Target, a bacterial phage associated protein: MEKPLLTPPFFLFEDVSLDIFQGLSELEKKIEPQDLMDDVYRAFDSVGNILNFRIVEKEQKGFWVSTKIKTVVFDSADMPSDDLFLKCLQSSYKAYSETEPAGLDKRQLMKTLIQKCGFSC

Starting minibinder, 69 residues: SEFKRRAAEELIRILRGKQQTIADLEEKIRKAEKVGNTKMVARLKARIEETKAEIKGYIEQFIELIRRN

Structure prediction before any mutation:
Amino acid sequence: MEKPLLTPPFFLFEDVSLDIFQGLSELEKKIEPQDLMDDVYRAFDSVGNILNFRIVEKEQKGFWVSTKIKTVVFDSADMPSDDLFLKCLQSSYKAYSETEPAGLDKRQLMKTLIQKCGFSC
Amino acid sequence: SEFKRRAAEELIRILRGKQQTIADLEEKIRKAEKVGNTKMVARLKARIEETKAEIKGYIEQFIELIRRN
């Protein structure tokens, strides 16, 4: 789907570590380009679409030195065949709450994680 | 000279940005340590060392620029 409708908030996982964003732009700014190249992130919207990103590179010329500016931008979204979002939520829930997520649905997991993590800017 | 002053001002701006990056990475490491994400900690520490190498590289380029002029 070339232009999918995305449902905030957005969830950025690196293993059990989690950042939560109200907007896609804030999520884009948080992703380190090198980490995207190393495939260490999983990102989702609130309904479980996997978010894919690409890197845009631009040379910034200065007075005596040029630097490369890498920018991460949203590319596409896919709904995975298994519920990867739920699995990621469960792993982070266990780490942040130090309790088992047994019996909790995605809404309950998201509510607790938002309370524990807050929104990143 | 004006040339050297302007070149130094650009270097200082670049280095301040890199130092802010290191500070941000250190805060991310503290957060990752709190949830026991040791792979993330190791990766972020490697990123700090890479940033320090970039700082050294810019300083070396600046020194060569001044030596040539």
């Amino acid at each position: 789907m070339e232009k999918p409708l995305l449902t905030p908030p957005f969830f950025l996982f690196e293993d059990v570590s989690l950042d939560i964003f109200q907007g896609l732009s804030e999520l884009e700014k948080k992703i380190e380009p090198q980490d995207l190249m190393d495939d260490v992130y999983r990102a989702f919207d609130s309904v479980g679409n996997i978010l894919n990103f690409r890197i845009v590179e631009k040379e910034q010329k200065g007075f005596w030195v040029s630097t490369k500016i890498k920018t991460v931008v949203f590319d596409s979204a896919d709904m995975p065949s298994d519920d990867l979002f739920l699995k990621c939520l469960q792993s982070s829930y266990k780490a942040y709450s130090e309790t088992e997520p047994a019996g909790l649905d995605k809404r309950q997991l998201m509510k607790t994680l938002i309370q524990k993590c807050g929104f990143s800017c | 000279s004006e040339f050297k002053r302007r070149a130094a001002e650009e270097l200082i701006r670049i280095l301040r940005g890199k130092q802010q990056t290191i500070a941000d990475l250190e805060e991310k490491i503290r957060k990752a340590e709190k949830v026991g994400n040791t792979k993330m900690v190791a990766r972020l520490k490697a990123r700090i060392e890479e940033t320090k190498a970039e700082i050294k590289g810019y300083i070396e380029q600046f020194i060569e620029l001044i030596r040539r002029n």

The site had two main parts. A target loop presented Phe63 and Trp64 to binder Phe3, Arg6, Ala7, Glu10 and Leu11 on helix 1, and Gln61, Phe62 and Leu65 on helix 2. A charged target patch, including Glu14, Lys30, Glu32 and Asp35, faced binder Lys28 on helix 1 and Met40, Arg43 and Arg47 on helix 2. All structures and effects on binding came from computation, not experiment. Each step mutated the parent, the best design up to that point.

Step 1 changed Lys28 to Tyr, Phe62 to Val and Leu65 to Tyr, and was predicted to give a far poorer binder than the parent. The variant could not be placed reliably on the target. Lys28 had formed a salt bridge with target Glu32, and the other two had packed against target Trp64, so both parts of the site may have been disturbed.

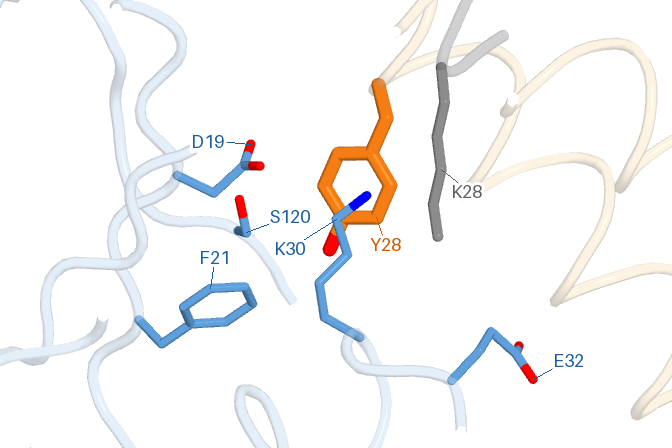
Lys28 to Tyr near target Lys30 and Glu32, with the old side chain gray, the new one orange and target residues blue. The close-ups each come from a single predicted structure, whose polar contacts are dashed; the text follows the consensus of the predictions, so the two can differ.

In step 2, Ala32 to Glu on helix 1 left a weaker binder in the prediction. The alanine had only grazed target Ser17. The glutamate hydrogen-bonded to that serine but brought a negative charge close to target Glu14, which lost its salt bridge with binder Arg43. Repulsion probably outweighed the new bond.

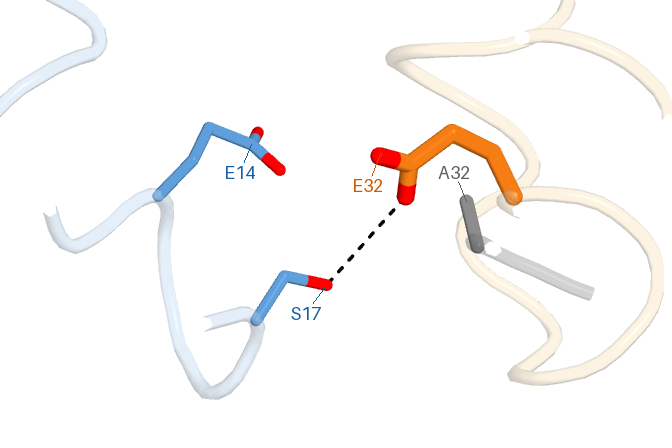
Binder Ala32 to Glu beside target Glu14 and Ser17.

With Lys28 to Asp, Val35 to Ile and Phe62 to Lys in step 3, modelled binding suffered badly. No dependable pose emerged. In the parent, these positions had touched target Lys30, Tyr96 and Trp64, respectively. A charged lysine seemed a poor substitute for a ring packed against tryptophan, though its effect was not isolated.

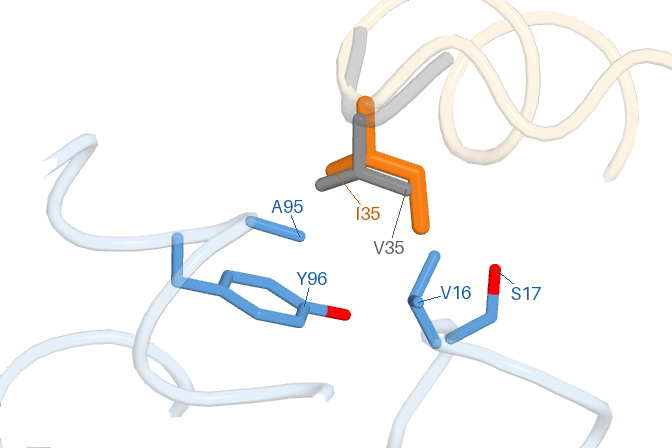
Val35 to Ile, laid onto the parent's pose, near target Ala95 and Tyr96.

Under Gln61 to Arg, step 4, the interface was expected to become neither stronger nor weaker. Both side chains lay against target Trp64, suggesting that the methylene groups of either could serve there. The parent was kept.

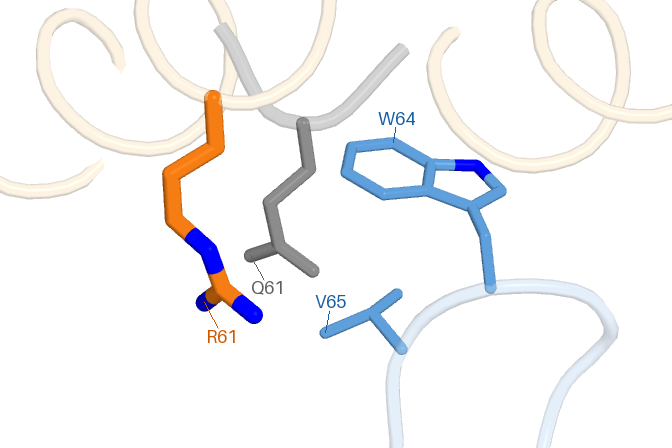
Gln61 to Arg beside target Trp64 and Val65.

Step 5 turned to Ala7 to Gly, Val35 to Trp and Leu65 to Met. Together they hurt predicted binding. The tryptophan, at the end of helix 1, reached target Ser17, Leu18, Ser92 and Cys117 as well as Tyr96, and the methionine still touched target Trp64. Glycine kept the backbone hydrogen bond to target Trp64 but lost the packing on both loop aromatics. That loss, with glycine's tendency to loosen helices, may have outweighed the added contacts.

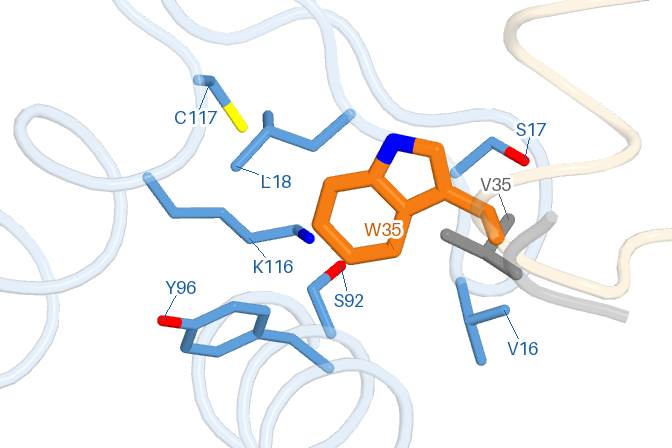
Val35 to Trp among target Ser17, Leu18, Ser92, Tyr96 and Cys117.

Step 6 evaluated Arg47 to Leu, which hurt computed binding. Leucine kept the contact with target Gln34 but could not replace the salt bridge to target Asp35. New contacts elsewhere, including a bridge from binder Lys31 to target Asp19, did not compensate, suggesting that the charge at position 47 mattered.

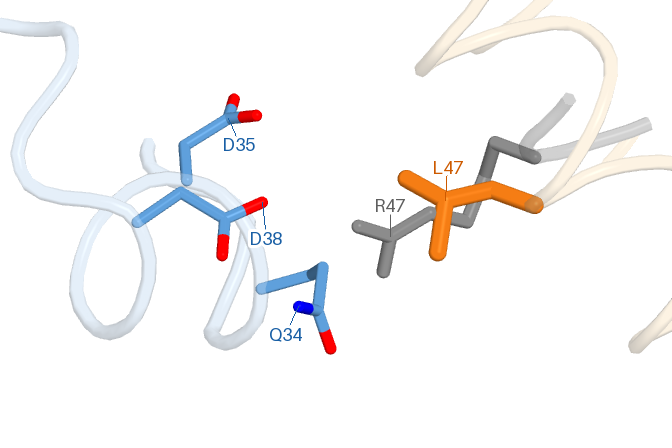
Arg47 to Leu near target Gln34, Asp35 and Asp38.

Step 7 combined Leu11 to Arg, Lys28 to Asn and Arg47 to Lys, and was predicted to leave a much poorer binder. Its placement was too uncertain to read contacts from. The set put a charge where leucine had packed on target Trp64 and removed the one paired with target Glu32, either of which could have contributed.

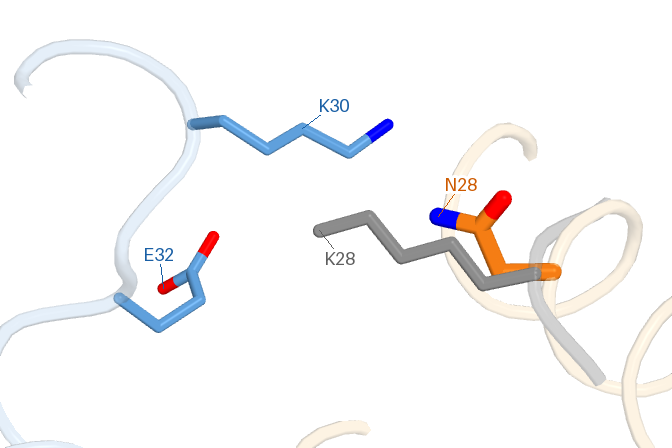
Lys28 to Asn, laid onto the parent's pose, beside target Lys30 and Glu32.

In step 8, Tyr58 to Ala on helix 2 left an about equally good binder, as modelled. The tyrosine had rested on target Val65, whereas alanine only brushed target Trp64. Binder Glu10 also lost a hydrogen bond to that tryptophan. The tyrosine ring appeared dispensable, but the mutation was not carried forward.

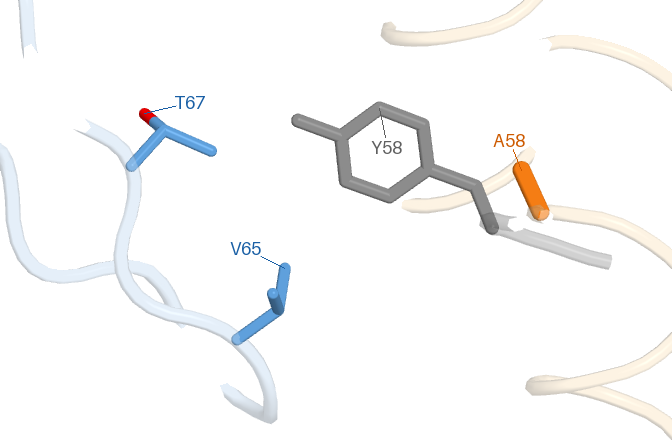
Tyr58 to Ala near target Val65 and Thr67.

As for Arg43 to Ala, step 9, predicted binding suffered. Arginine had bridged target Glu14 and Asp35 and packed against target Val40, while alanine made no lasting contact. The binder shifted, its Val35 leaving target Tyr96 and its loop residue Asn37 losing a hydrogen bond to the target backbone. Arg43 seemed to anchor this end of the interface.

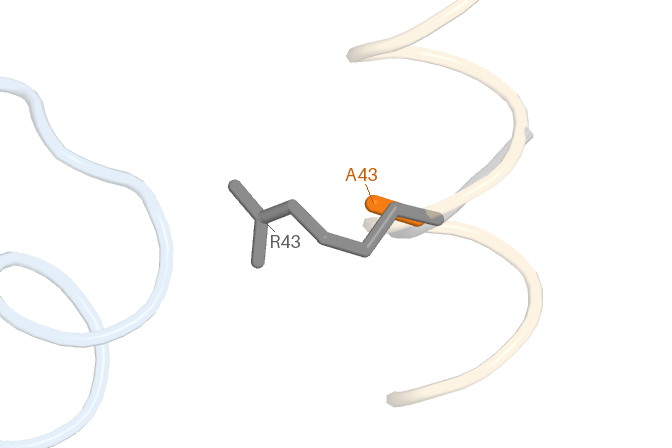
Arg43 to Ala, with the parent laid onto the new pose and no target residue near enough to draw.

Under step 10's Arg6 to Met, Met40 to Lys and Arg43 to Tyr, the interface was expected to become far weaker. No trustworthy arrangement of the complex was found. Arg6 had touched target Phe63, and Met40 had touched target Glu14 and Ser17. Removing Arg43 was a likely contributor given step 9, but the effects could not be separated.

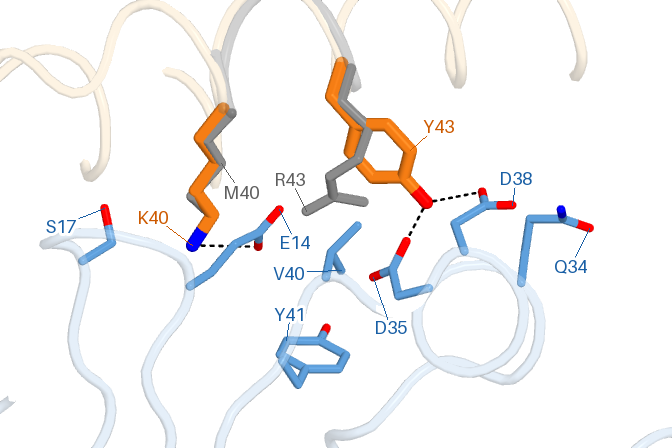
Arg43 to Tyr and Met40 to Lys near target Glu14, Ser17 and Asp35.

Step 11 brought Arg6 to Trp, Glu10 to Asp and Arg43 to Ala. The set hurt modelled binding. Tryptophan still packed on target Phe63, and the shorter aspartate kept the hydrogen bonds to the target loop's backbone while losing the one to its Trp64 side chain. Alanine again gave up the bridges to target Glu14 and Asp35, which alone may have explained the decline.

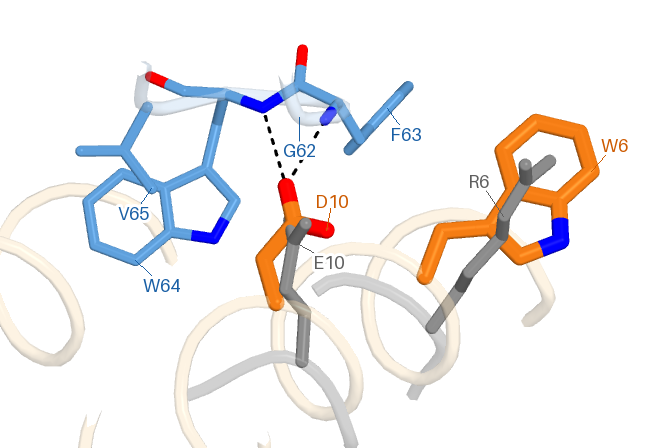
Glu10 to Asp and Arg6 to Trp beside target Gly62, Phe63 and Trp64.

Step 12 evaluated Leu15 to Val, Lys28 to Asp and Met40 to Lys, which together helped predicted binding. Position 15, on helix 1, had no stable target contact before or after. Lys28 had bridged target Glu32 while lying against the like-charged target Lys30, and aspartate now paired with that lysine. Lys40 kept methionine's packing on target Glu14 and Ser17 and added a salt bridge to the glutamate. Better charge matching was the likely cause, although no mutation was isolated, and the same charge changes had appeared among the losing sets of steps 3 and 10. All three mutations entered the new parent.

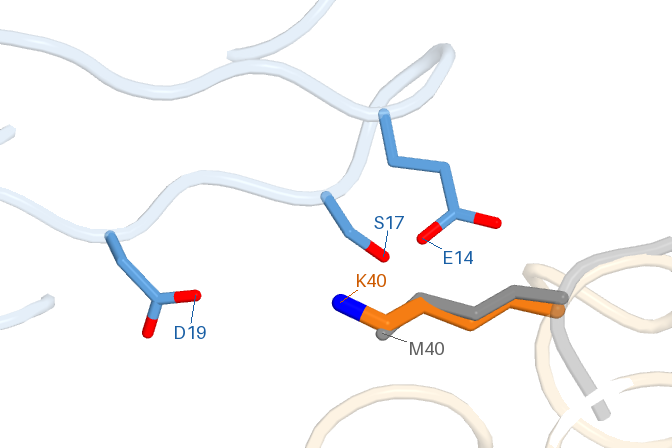
Met40 to Lys near target Glu14, Ser17 and Asp19.

Against that parent, Thr21 to His in step 13 was predicted to give a better binder. The threonine, midway along helix 1, had made no consistent contact. Histidine hydrogen-bonded to target Glu32, plausibly supplying a partner for the acid that Lys28 had once bridged. Binder Arg43 also gained a hydrogen bond to target Tyr41. This variant became the parent.

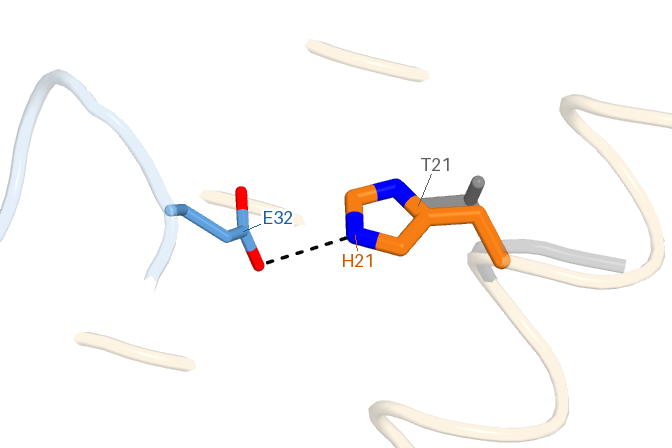
Thr21 to His beside target Glu32.

In step 14, Phe3 to Lys, Ala32 to Ser and Val35 to Gly left a far weaker binder in the computation. Serine, like alanine, only skimmed target Ser17. Position 3 lost its packing on target Phe63, position 35 lost target Tyr96, and binder Lys40 no longer bridged target Glu14. Stripping hydrophobic contacts from both ends of helix 1 probably drove the loss.

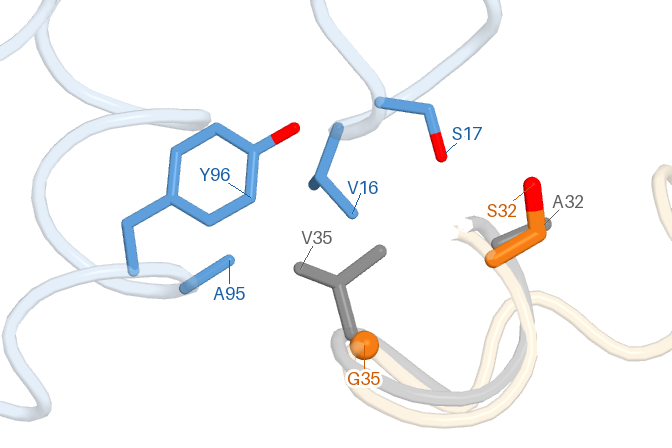
Val35 to Gly and Ala32 to Ser near target Ser17 and Tyr96.

With Arg6 to Phe, Arg43 to Tyr and Gln61 to Trp in step 15, predicted binding suffered heavily. The new rings at positions 6 and 61 maintained contact with target Phe63 and Trp64, but binder Ala7 and Glu10 each lost a hydrogen bond to that loop. Tyrosine hydrogen-bonded to target Asp35 and Asp38 in place of arginine's salt bridges, probably a poor trade on so acidic a surface.

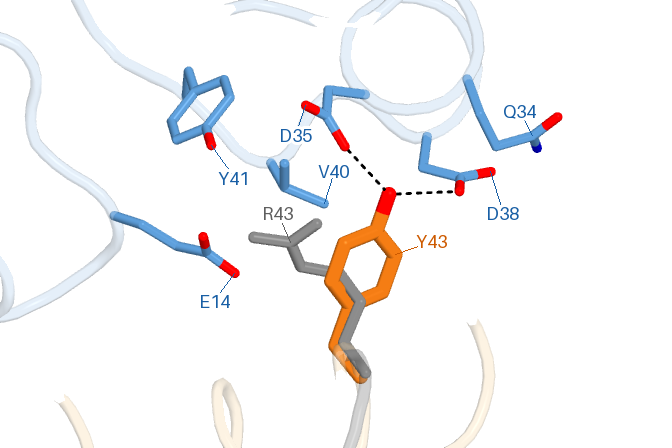
Arg43 to Tyr among target Glu14, Asp35, Asp38 and Val40.

Under Arg6 to Val, step 16, the computed interface stayed about as strong. Valine lay against target Phe63 as arginine had, suggesting that this contact needed nonpolar surface more than charge. The parent kept Arg6.

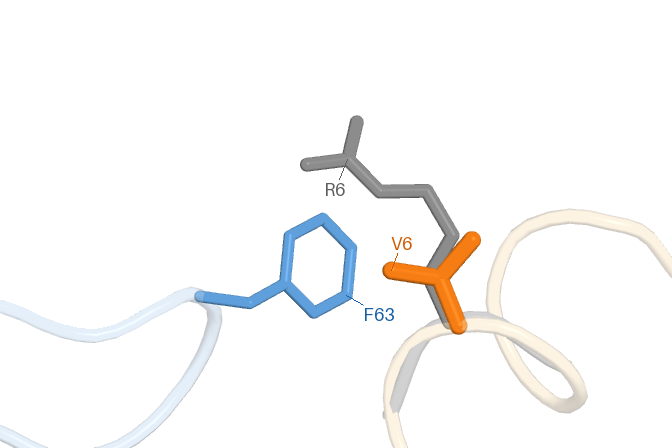
Arg6 to Val beside target Phe63.

Step 17 took up His21 to Arg, Lys40 to Ser and Gln61 to Glu. These greatly hurt predicted binding. Arginine formed a salt bridge with target Glu32, and glutamate still touched target Trp64. Serine offered target Glu14 only a hydrogen bond in place of lysine's packing and salt bridge. That may have contributed, but the contacts did not fully explain so large a drop.

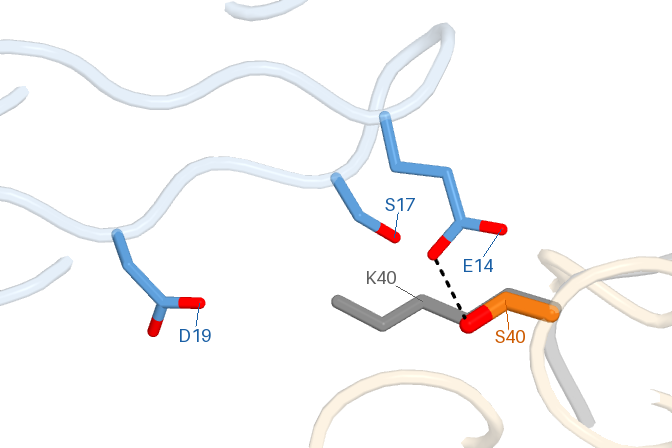
Lys40 to Ser near target Glu14, Ser17 and Asp19.

Step 18 evaluated Arg47 to Val, Gln61 to Ser and Phe62 to Asn, which hurt modelled binding severely. None of the smaller side chains held on to the target. Arg47's bridges to target Glu32 and Asp35 vanished, and target Trp64 lost both its packing with positions 61 and 62 and its hydrogen bonds with binder Ala7 and Glu10. Both parts of the site appeared to loosen.

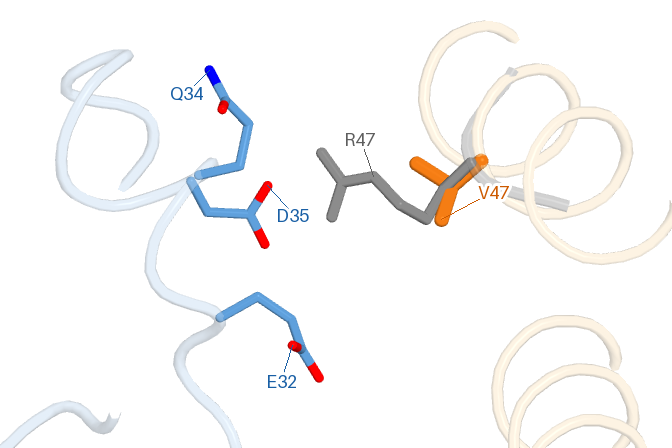
Arg47 to Val near target Glu32, Gln34 and Asp35.

In step 19, Glu10 to Trp was predicted to leave the binder essentially unchanged against the parent. Glutamate's hydrogen bonds to target Phe63 and Trp64 disappeared, while the indole lay against target Gly62, Phe63 and Val65. Nonpolar contact may have offset the lost bonds. The mutation was not kept.

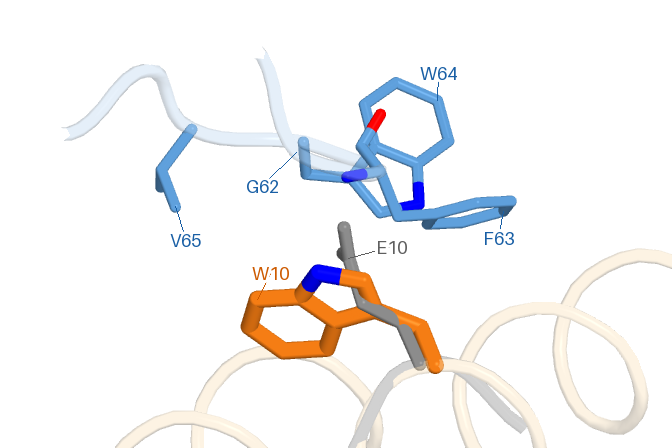
Glu10 to Trp beside target Gly62, Phe63, Trp64 and Val65.

The best design overall came from step 13. It carried Leu15 to Val, Thr21 to His, Lys28 to Asp and Met40 to Lys, and was predicted to bind far better than the start.

Its sequence: SEFKRRAAEELIRIVRGKQQHIADLEEDIRKAEKVGNTKKVARLKARIEETKAEIKGYIEQFIELIRRN

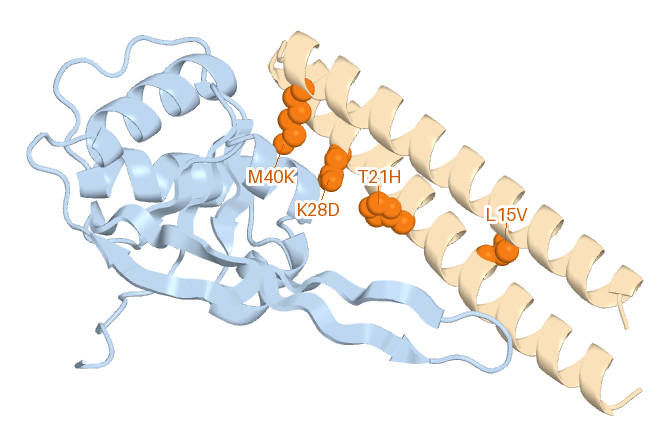
The whole final complex, with the target pale blue, the binder pale orange and side chains that differ from the start as orange spheres.

At the charged patch, the predictions favored a binder that matched the target residue by residue. Single mutations supported Arg43 against target Glu14 and Asp35, Arg47 against target Asp35, and His21 as a hydrogen-bond partner for target Glu32. Lys40 facing target Glu14 and Asp28 facing target Lys30 were favored as part of a set. The changes to avoid were neutral side chains at binder positions 43 and 47, and an acid at binder position 32.

Around the target's aromatics, the predictions favored keeping hydrophobic cover: binder Phe3, Ala7, Leu11, Phe62 and Leu65 around target Phe63 and Trp64, and binder Val35 against target Tyr96. Sets that put glycine, polar or charged residues at these positions fared poorly, though none was tested alone. Binder positions 6, 10, 58 and 61 each tolerated a single substitution with little predicted effect, and offered the most room for variation.